# Mutating a minibinder against muconolactone delta-isomerase

The target was muconolactone delta-isomerase from Chitinophagaceae.

Target sequence: MKKFQAVIHFTMDDSFMNLIPSHRTYINYLINKKIVDSYAVSMESRTVWITINAESKTEADKYLAKSPLYRYWSYHIEELVVYDGQLFRLPTVQYN

Starting binder: SISIKELKKIMKKIIKEIKKLVKEAENGEITKEEFLKKLNKVRAKLIKYLSAYDAAEELDDELFDVFLDGMRGKIDIQEMIKKLKKIIAAQ

Computed backbone of the complex, before any changes:
Amino acid sequence: MKKFQAVIHFTMDDSFMNLIPSHRTYINYLINKKIVDSYAVSMESRTVWITINAESKTEADKYLAKSPLYRYWSYHIEELVVYDGQLFRLPTVQYN
Amino acid sequence: SISIKELKKIMKKIIKEIKKLVKEAENGEITKEEFLKKLNKVRAKLIKYLSAYDAAEELDDELFDVFLDGMRGKIDIQEMIKKLKKIIAAQ
Repeated sequence: MKKFQAVIHFTMDDSFMNLIPSHRTYINYLINKKIVDSYAVSMESRTVWITINAESKTEADKYLAKSPLYRYWSYHIEELVVYDGQLFRLPTVQYN
Repeated sequence: SISIKELKKIMKKIIKEIKKLVKEAENGEITKEEFLKKLNKVRAKLIKYLSAYDAAEELDDELFDVFLDGMRGKIDIQEMIKKLKKIIAAQ
């Protein structure tokens, strides 16, 4: 099992907005399965960061491509050799 | 919580939507781009039930393969229709 960092840039339209709830449901599903370790969104540059546990870059890519928002994404994936952080949960704030 | 009876009803609705989409495509009523958008919307409905129902996960895995190959240009709309028909028939 390896760790991958996805860096995602997205575009938006009305159809994008309608797909956000199903996308968030999908992301929560992946978090609950421990496939996704972290999910962060910035509107400053319309960027999403997702950390993925997978056997390969191809498998990590498959998890990303299954998002309902996939057609709006331009992204790359890097394998991580170091992944450290605090175990901390911020209060929930609902973003895309 | 959602009952198995309710989940089966939801799956029947989703299969019906896929059948409608295939018929529209067969009749030449929609473009490949429109077909992909509609298939993605069906997948979006199905995603809500992935953690609750194994049959939903199985169906989404199969729909996803068709969607991705279509999105990447590996197959045309006629091959997508053919693959979706096989998926529906197996349900």

Every structure and binding outcome here was computed, with no affinity measurements behind them.

## Helix 2 and the target's Lys66 and Arg71

Step 1 was Arg43Asp/Lys48Glu, both in binder helix 2. Arg43 had hydrogen-bonded to the backbone of target Lys66, and Lys48 had grazed target Thr25. With these mutations, the predicted hold on the target loosened sharply, and no reliable complex emerged. Aspartate could not replace arginine as a hydrogen-bond donor, though either charge reversal may have contributed.

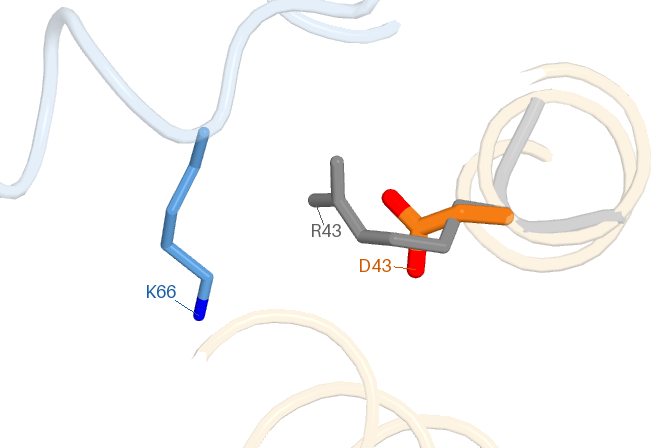
Arg43Asp near target Lys66, with the variant overlaid on the earlier pose (old side chain gray, new orange, target residues blue). Throughout, dashed lines are the polar contacts of just the one model drawn; a bond that most other predictions lack is treated as absent in the text.

Step 2, Leu36Gly/Lys37Gly, removed two helix 2 side chains near target Arg71. Leu36 had brushed it, and Lys37 had rested against it despite their like charges. Predicted binding was weaker than the baseline's, with no dependable placement. Adjacent glycines probably destabilized the helix.

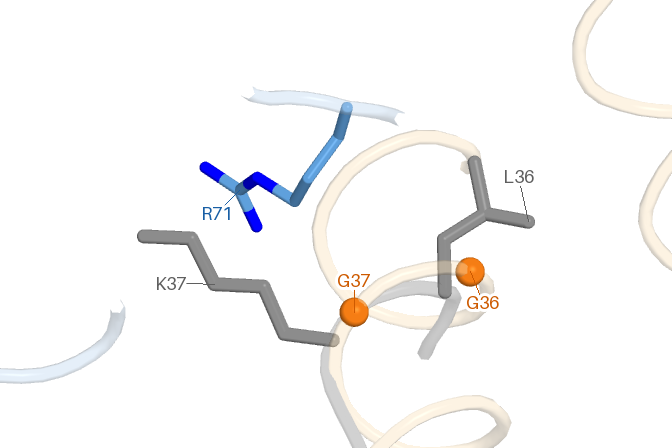
Leu36Gly and Lys37Gly beside target Arg71.

Step 3, Lys37Glu/Asp65Glu, changed that same lysine and a helix 3 aspartate with no lasting target contact. This binder outperformed the baseline in the predictions and replaced it. Glu37 hydrogen-bonded to target Ser15, Glu65 just reached target Lys62, and binder Ala44 settled against target Pro68. Relieving repulsion with Arg71 plausibly helped, but neither mutation was tested alone.

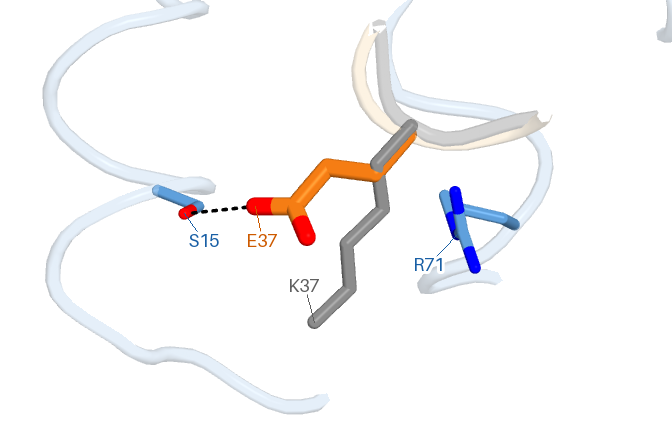
Lys37Glu with target Ser15 and Arg71.

## The Tyr26–Tyr29 face and the Pro68 loop

Step 4 was Ser51Ile, in the loop after helix 2, where serine had leaned on target Tyr29. With isoleucine present, the modelled grip loosened. Ile51 still lay against Tyr29 and found no new partner, so the contacts did not explain the loss.

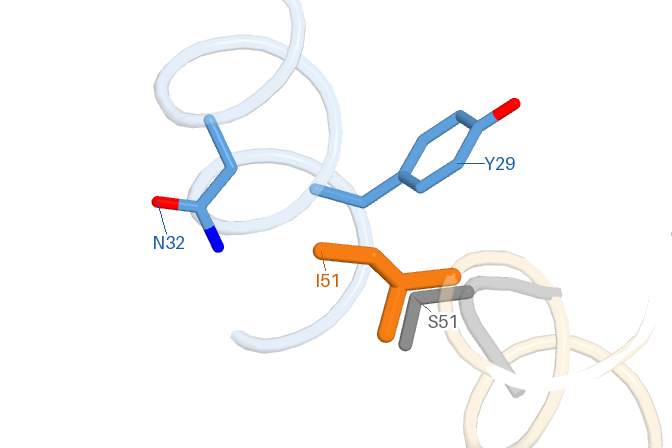
Ser51Ile with target Tyr29 and Asn32.

Step 5, Glu33Tyr/Arg43Tyr/Ile47Trp, put three aromatics into helix 2. Glu33 had skimmed target Arg71, Arg43 had bonded to the target's Lys66 backbone, and Ile47 had nestled against target Thr25, Tyr26 and Pro68. Computed binding was far weaker than the baseline's, and the complex could not be placed reliably. Crowding at position 47 and the lost arginine bond were both plausible causes.

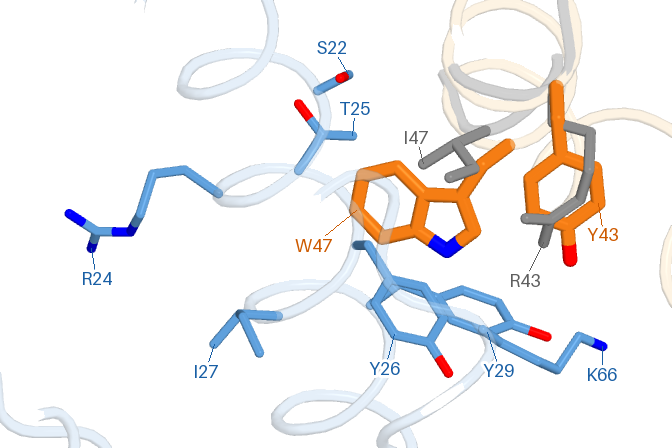
Ile47Trp and Arg43Tyr, overlaid on the earlier pose, near target Ser22, Thr25, Tyr26, Tyr29 and Lys66.

Step 6 was Glu37Ser/Arg43Ala/Leu68Ile. Glu37 had bonded to target Ser15 and Arg43 to the target's Lys66 backbone, while Leu68, in helix 3, had rested on target Tyr70. This binder underperformed the baseline in the model and sat differently. Ser37 made no steady contact, Ala43 grazed target Thr25, and Ile68 met target Tyr26, Lys66 and Pro68. The lost hydrogen bonds may have helped set the original orientation.

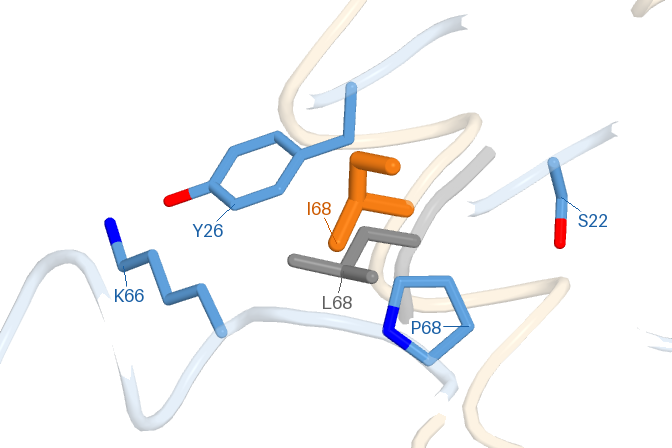
Leu68Ile with target Ser22, Tyr26, Lys66 and Pro68, the old binder overlaid on the new pose.

Step 7, Glu37Val/Leu50Ile, replaced the partner of target Ser15 and a helix 2 leucine lying against target Tyr29. With both present, the predicted hold slackened. Val37 only brushed target Arg71, Ile50 stayed on Tyr29, and binder Ile47 lost target Thr25. Valine could not make the side-chain hydrogen bond, and two β-branched residues may have suited the helix less well.

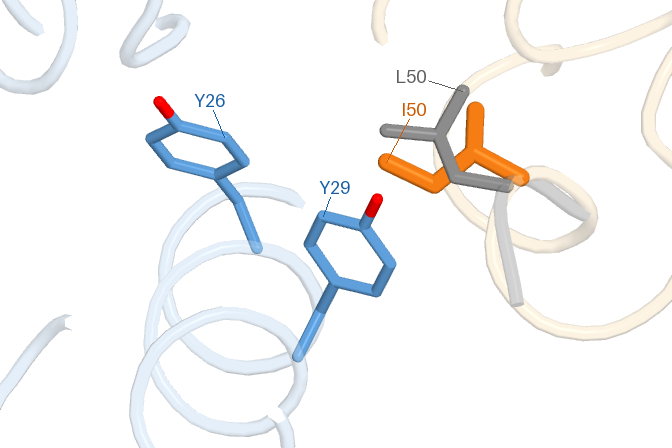
Leu50Ile with target Tyr26 and Tyr29.

## Around the target's basic side chains

Step 8, Glu33Gln/Leu36Ile, altered two helix 2 residues that had lightly touched target Arg71. Binding was computed to be weaker than the baseline's. Gln33 kept a glancing contact, and Ile36 had none that lasted. Removing a negative charge near the arginine may have cost some attraction.

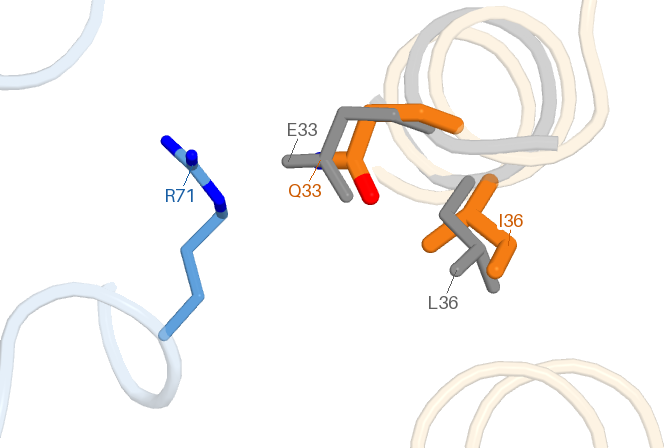
Glu33Gln and Leu36Ile beside target Arg71.

Step 9 was Asp60Glu, lengthening a helix 3 residue that had formed a salt bridge with target Lys66. The variant beat the baseline in the predictions and was carried forward. Glu60 kept the bridge. Its extra methylene may have allowed better geometry, and glutamate generally favors helices more than aspartate does.

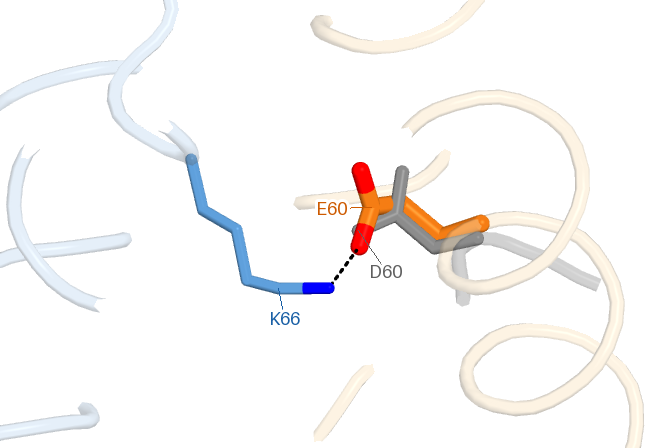
Asp60Glu with target Lys66.

## Helix 3 and the middle of the interface

Step 10 was Glu57Met/Phe64Glu, both in helix 3. Glu57 had hydrogen-bonded to target Tyr29, and Phe64 had covered target Lys62, Ala65 and Lys66. With this pair, the expected hold weakened greatly, leaving no credible complex. A carboxylate may have been costly to bury against Ala65 and the lysines' hydrocarbon stems, although the Tyr29 bond was removed too.

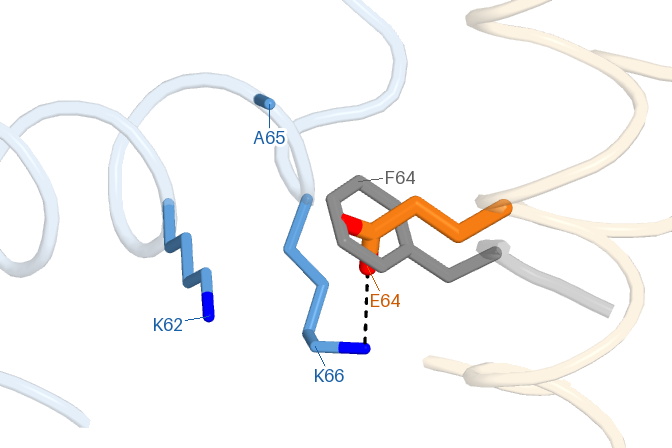
Phe64Glu with target Lys62, Ala65 and Lys66.

Step 11, Glu37Asp/Phe64Asn, shortened the partner of target Ser15 and replaced the same phenylalanine. Predicted binding was on par with the baseline, which stayed in place. Asp37 kept the Ser15 bond, while Asn64 bonded to the target's Ala65 backbone and lay against Lys66. Binder Arg43 gained a bond to the target's Ser67 backbone, and binder Phe67 and Met71 met target Arg71 and Tyr70, respectively. Binder Arg72 lost its bridge to target Asp61. The new contacts apparently offset the losses, so the ring was not indispensable.

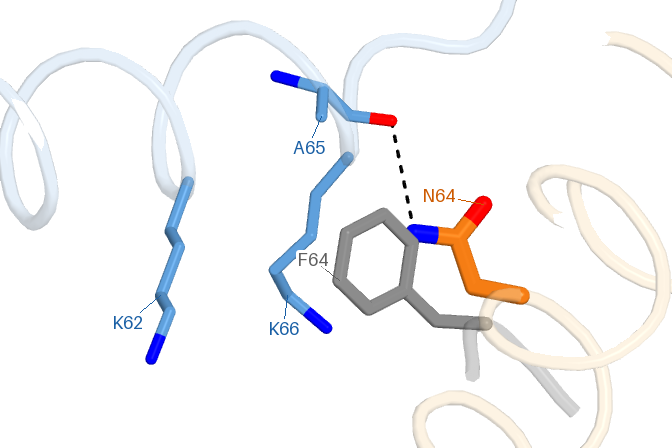
Phe64Asn with target Lys62, Ala65 and Lys66.

Step 12 was Ile47His/Glu57Val/Phe64Asp. Ile47 had contacted target Thr25, Tyr26 and Pro68, Glu57 had bonded to target Tyr29, and Phe64 had covered the target's Ala65 patch. This binder fell far below the baseline in the predictions and had no trustworthy pose. Making two hydrophobic contacts polar, one of them charged, was a likely cause.

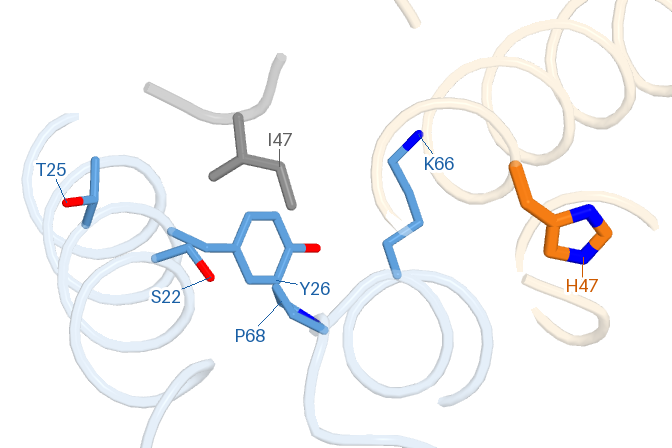
Ile47His, overlaid on the earlier pose, with target Ser22, Thr25, Tyr26, Lys66 and Pro68.

Step 13, Ala44Gly/Ser51Gln, changed a helix 2 alanine resting on target Pro68 and the loop serine against target Tyr29. With both in place, the modelled grip loosened greatly. Gly44 only skimmed target Ser22 and Pro68, Gln51 stayed on Tyr29, and binder Glu60 lost its bridge to target Lys66. Alanine's methyl group may have both filled a small space and steadied the helix.

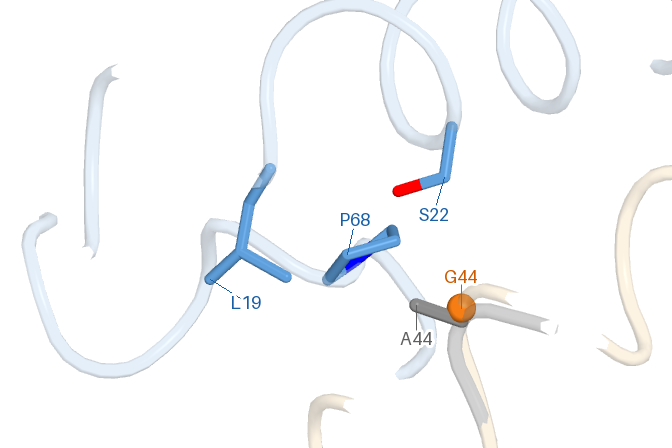
Ala44Gly with target Leu19, Ser22 and Pro68.

Step 14, Glu37Gln/Ile47Gln/Phe64Tyr, replaced the binder's contacts with target Ser15, the Tyr26–Pro68 patch and the Ala65 patch, respectively. Computed binding was much weaker than the baseline's, with no convincing arrangement. Glutamine probably suited the hydrophobic site at 47 poorly, though the other mutations could have shared the blame.

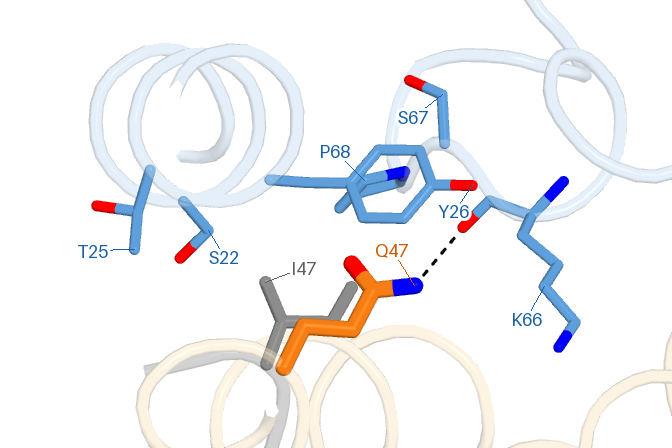
Ile47Gln with target Ser22, Thr25, Tyr26, Lys66, Ser67 and Pro68.

## The Tyr29 and Asp61 edges

Step 15 was Ile18Ala/Glu57Lys. Ile18, in helix 1, had made no steady target contact, and Glu57 had bonded to target Tyr29. This binder outperformed the baseline in the model and succeeded it. Ala18 likewise made no lasting contact, and Lys57 merely grazed Tyr29. Binder Met71 gained target Tyr70, while binder Phe64 lost target Lys62. These shifts did not clearly explain the gain, but the Tyr29 hydrogen bond appeared dispensable.

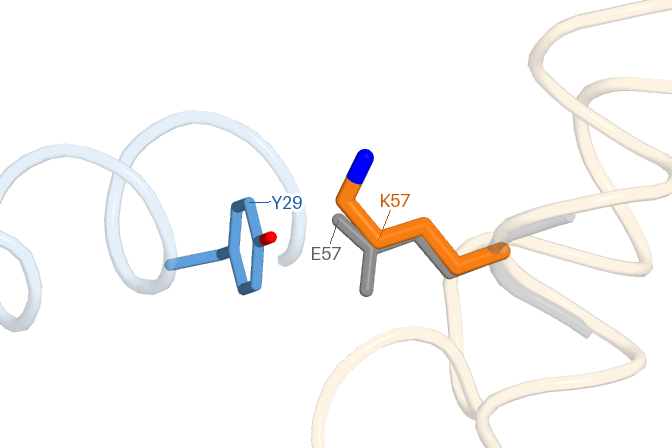
Glu57Lys beside target Tyr29.

Step 16 was Phe35Leu/Ser51Ile/Lys83Arg. Phe35 in helix 2 and Lys83 in helix 4 had lacked steady target contacts, and Ser51 by now only brushed target Tyr29. With all three mutations, the predicted hold tightened, giving a new baseline. Leu35 and Arg83 made no lasting contacts, but Ile51 lay against both target Tyr26 and Tyr29. Binder Ile47 and Lys48 gained target Ser22, while binder Glu37, Asn40 and Ile47 lost their Ser15 bond, Pro68 packing and Thr25 contact, respectively. Ser51Ile alone had hurt in step 4, so any benefit probably depended on the surrounding sequence letting it reach both rings.

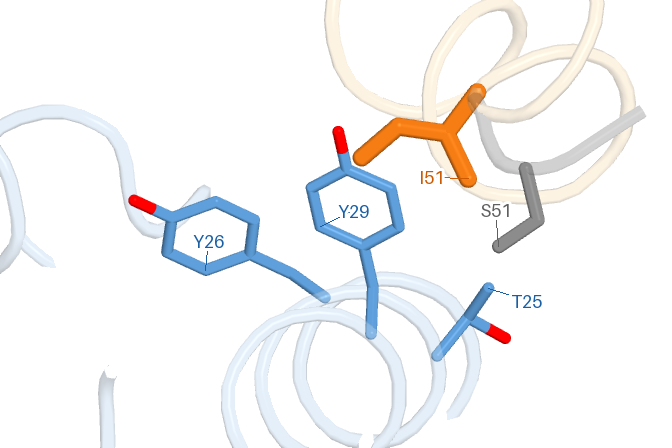
Ser51Ile with target Thr25, Tyr26 and Tyr29, the old binder overlaid on the new pose.

Step 17 was Ala44Arg/Arg72Tyr. Ala44 had sat against target Pro68, while Arg72, in helix 3, had formed a salt bridge with target Asp61 and a hydrogen bond with target Tyr70. Predicted binding was far weaker than the baseline's, and no reliable complex formed. Arginine was probably too large for position 44, and tyrosine could not supply the salt bridge.

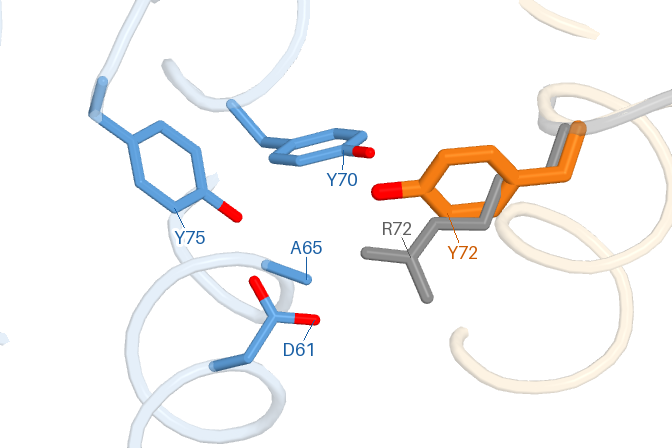
Arg72Tyr, overlaid on the earlier pose, with target Asp61, Ala65, Tyr70 and Tyr75.

## What the target wants from a binder

The best design came from step 16 and carried Ile18Ala/Phe35Leu/Lys37Glu/Ser51Ile/Glu57Lys/Asp60Glu/Asp65Glu/Lys83Arg. It was predicted to bind far better than the start, with a confidently modelled interface.

Final binder: SISIKELKKIMKKIIKEAKKLVKEAENGEITKEELLEKLNKVRAKLIKYLIAYDAAKELEDELFEVFLDGMRGKIDIQEMIKRLKKIIAAQ

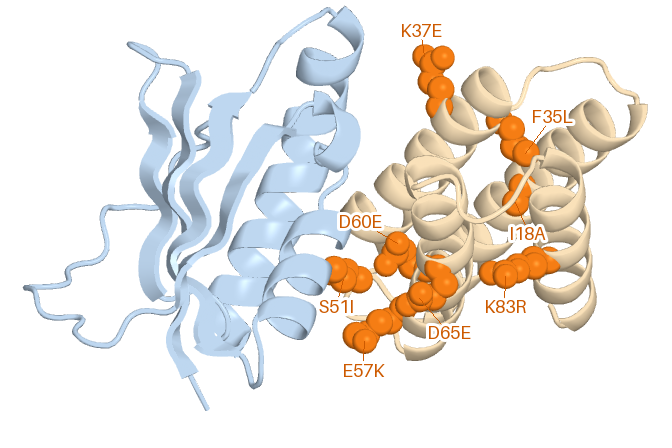
The final complex, with the target pale blue, the binder pale orange and side chains differing from the start as orange spheres.

The predictions favored a hydrophobic center, with binder Ala44 against target Pro68 and Ile47 against target Ser22, Tyr26 and Pro68. Binder Phe64, Leu68 and Met71 covered target Ala65, Lys66, Tyr70 and Arg71, although Asn64 was tolerated alongside Asp37. Ile51 suited the best design, where it reached both target Tyr26 and Tyr29.

Around that center, they favored complementary charges: binder Glu33 with target Arg71, binder Glu60 and Asp61 with target Lys66, binder Glu65 with target Lys62, and binder Arg72 with target Asp61. Binder Asn40 and Arg43 supplied hydrogen bonds to the target backbone at Pro68 and Lys66.

The predictions argued against glycines in helix 2, replacing Arg43, large residues at binder position 44, polar or bulky ones at 47, acids at 64, and a lysine at 37 facing target Arg71. These warnings all came from combined mutations, so none was established for a single position alone.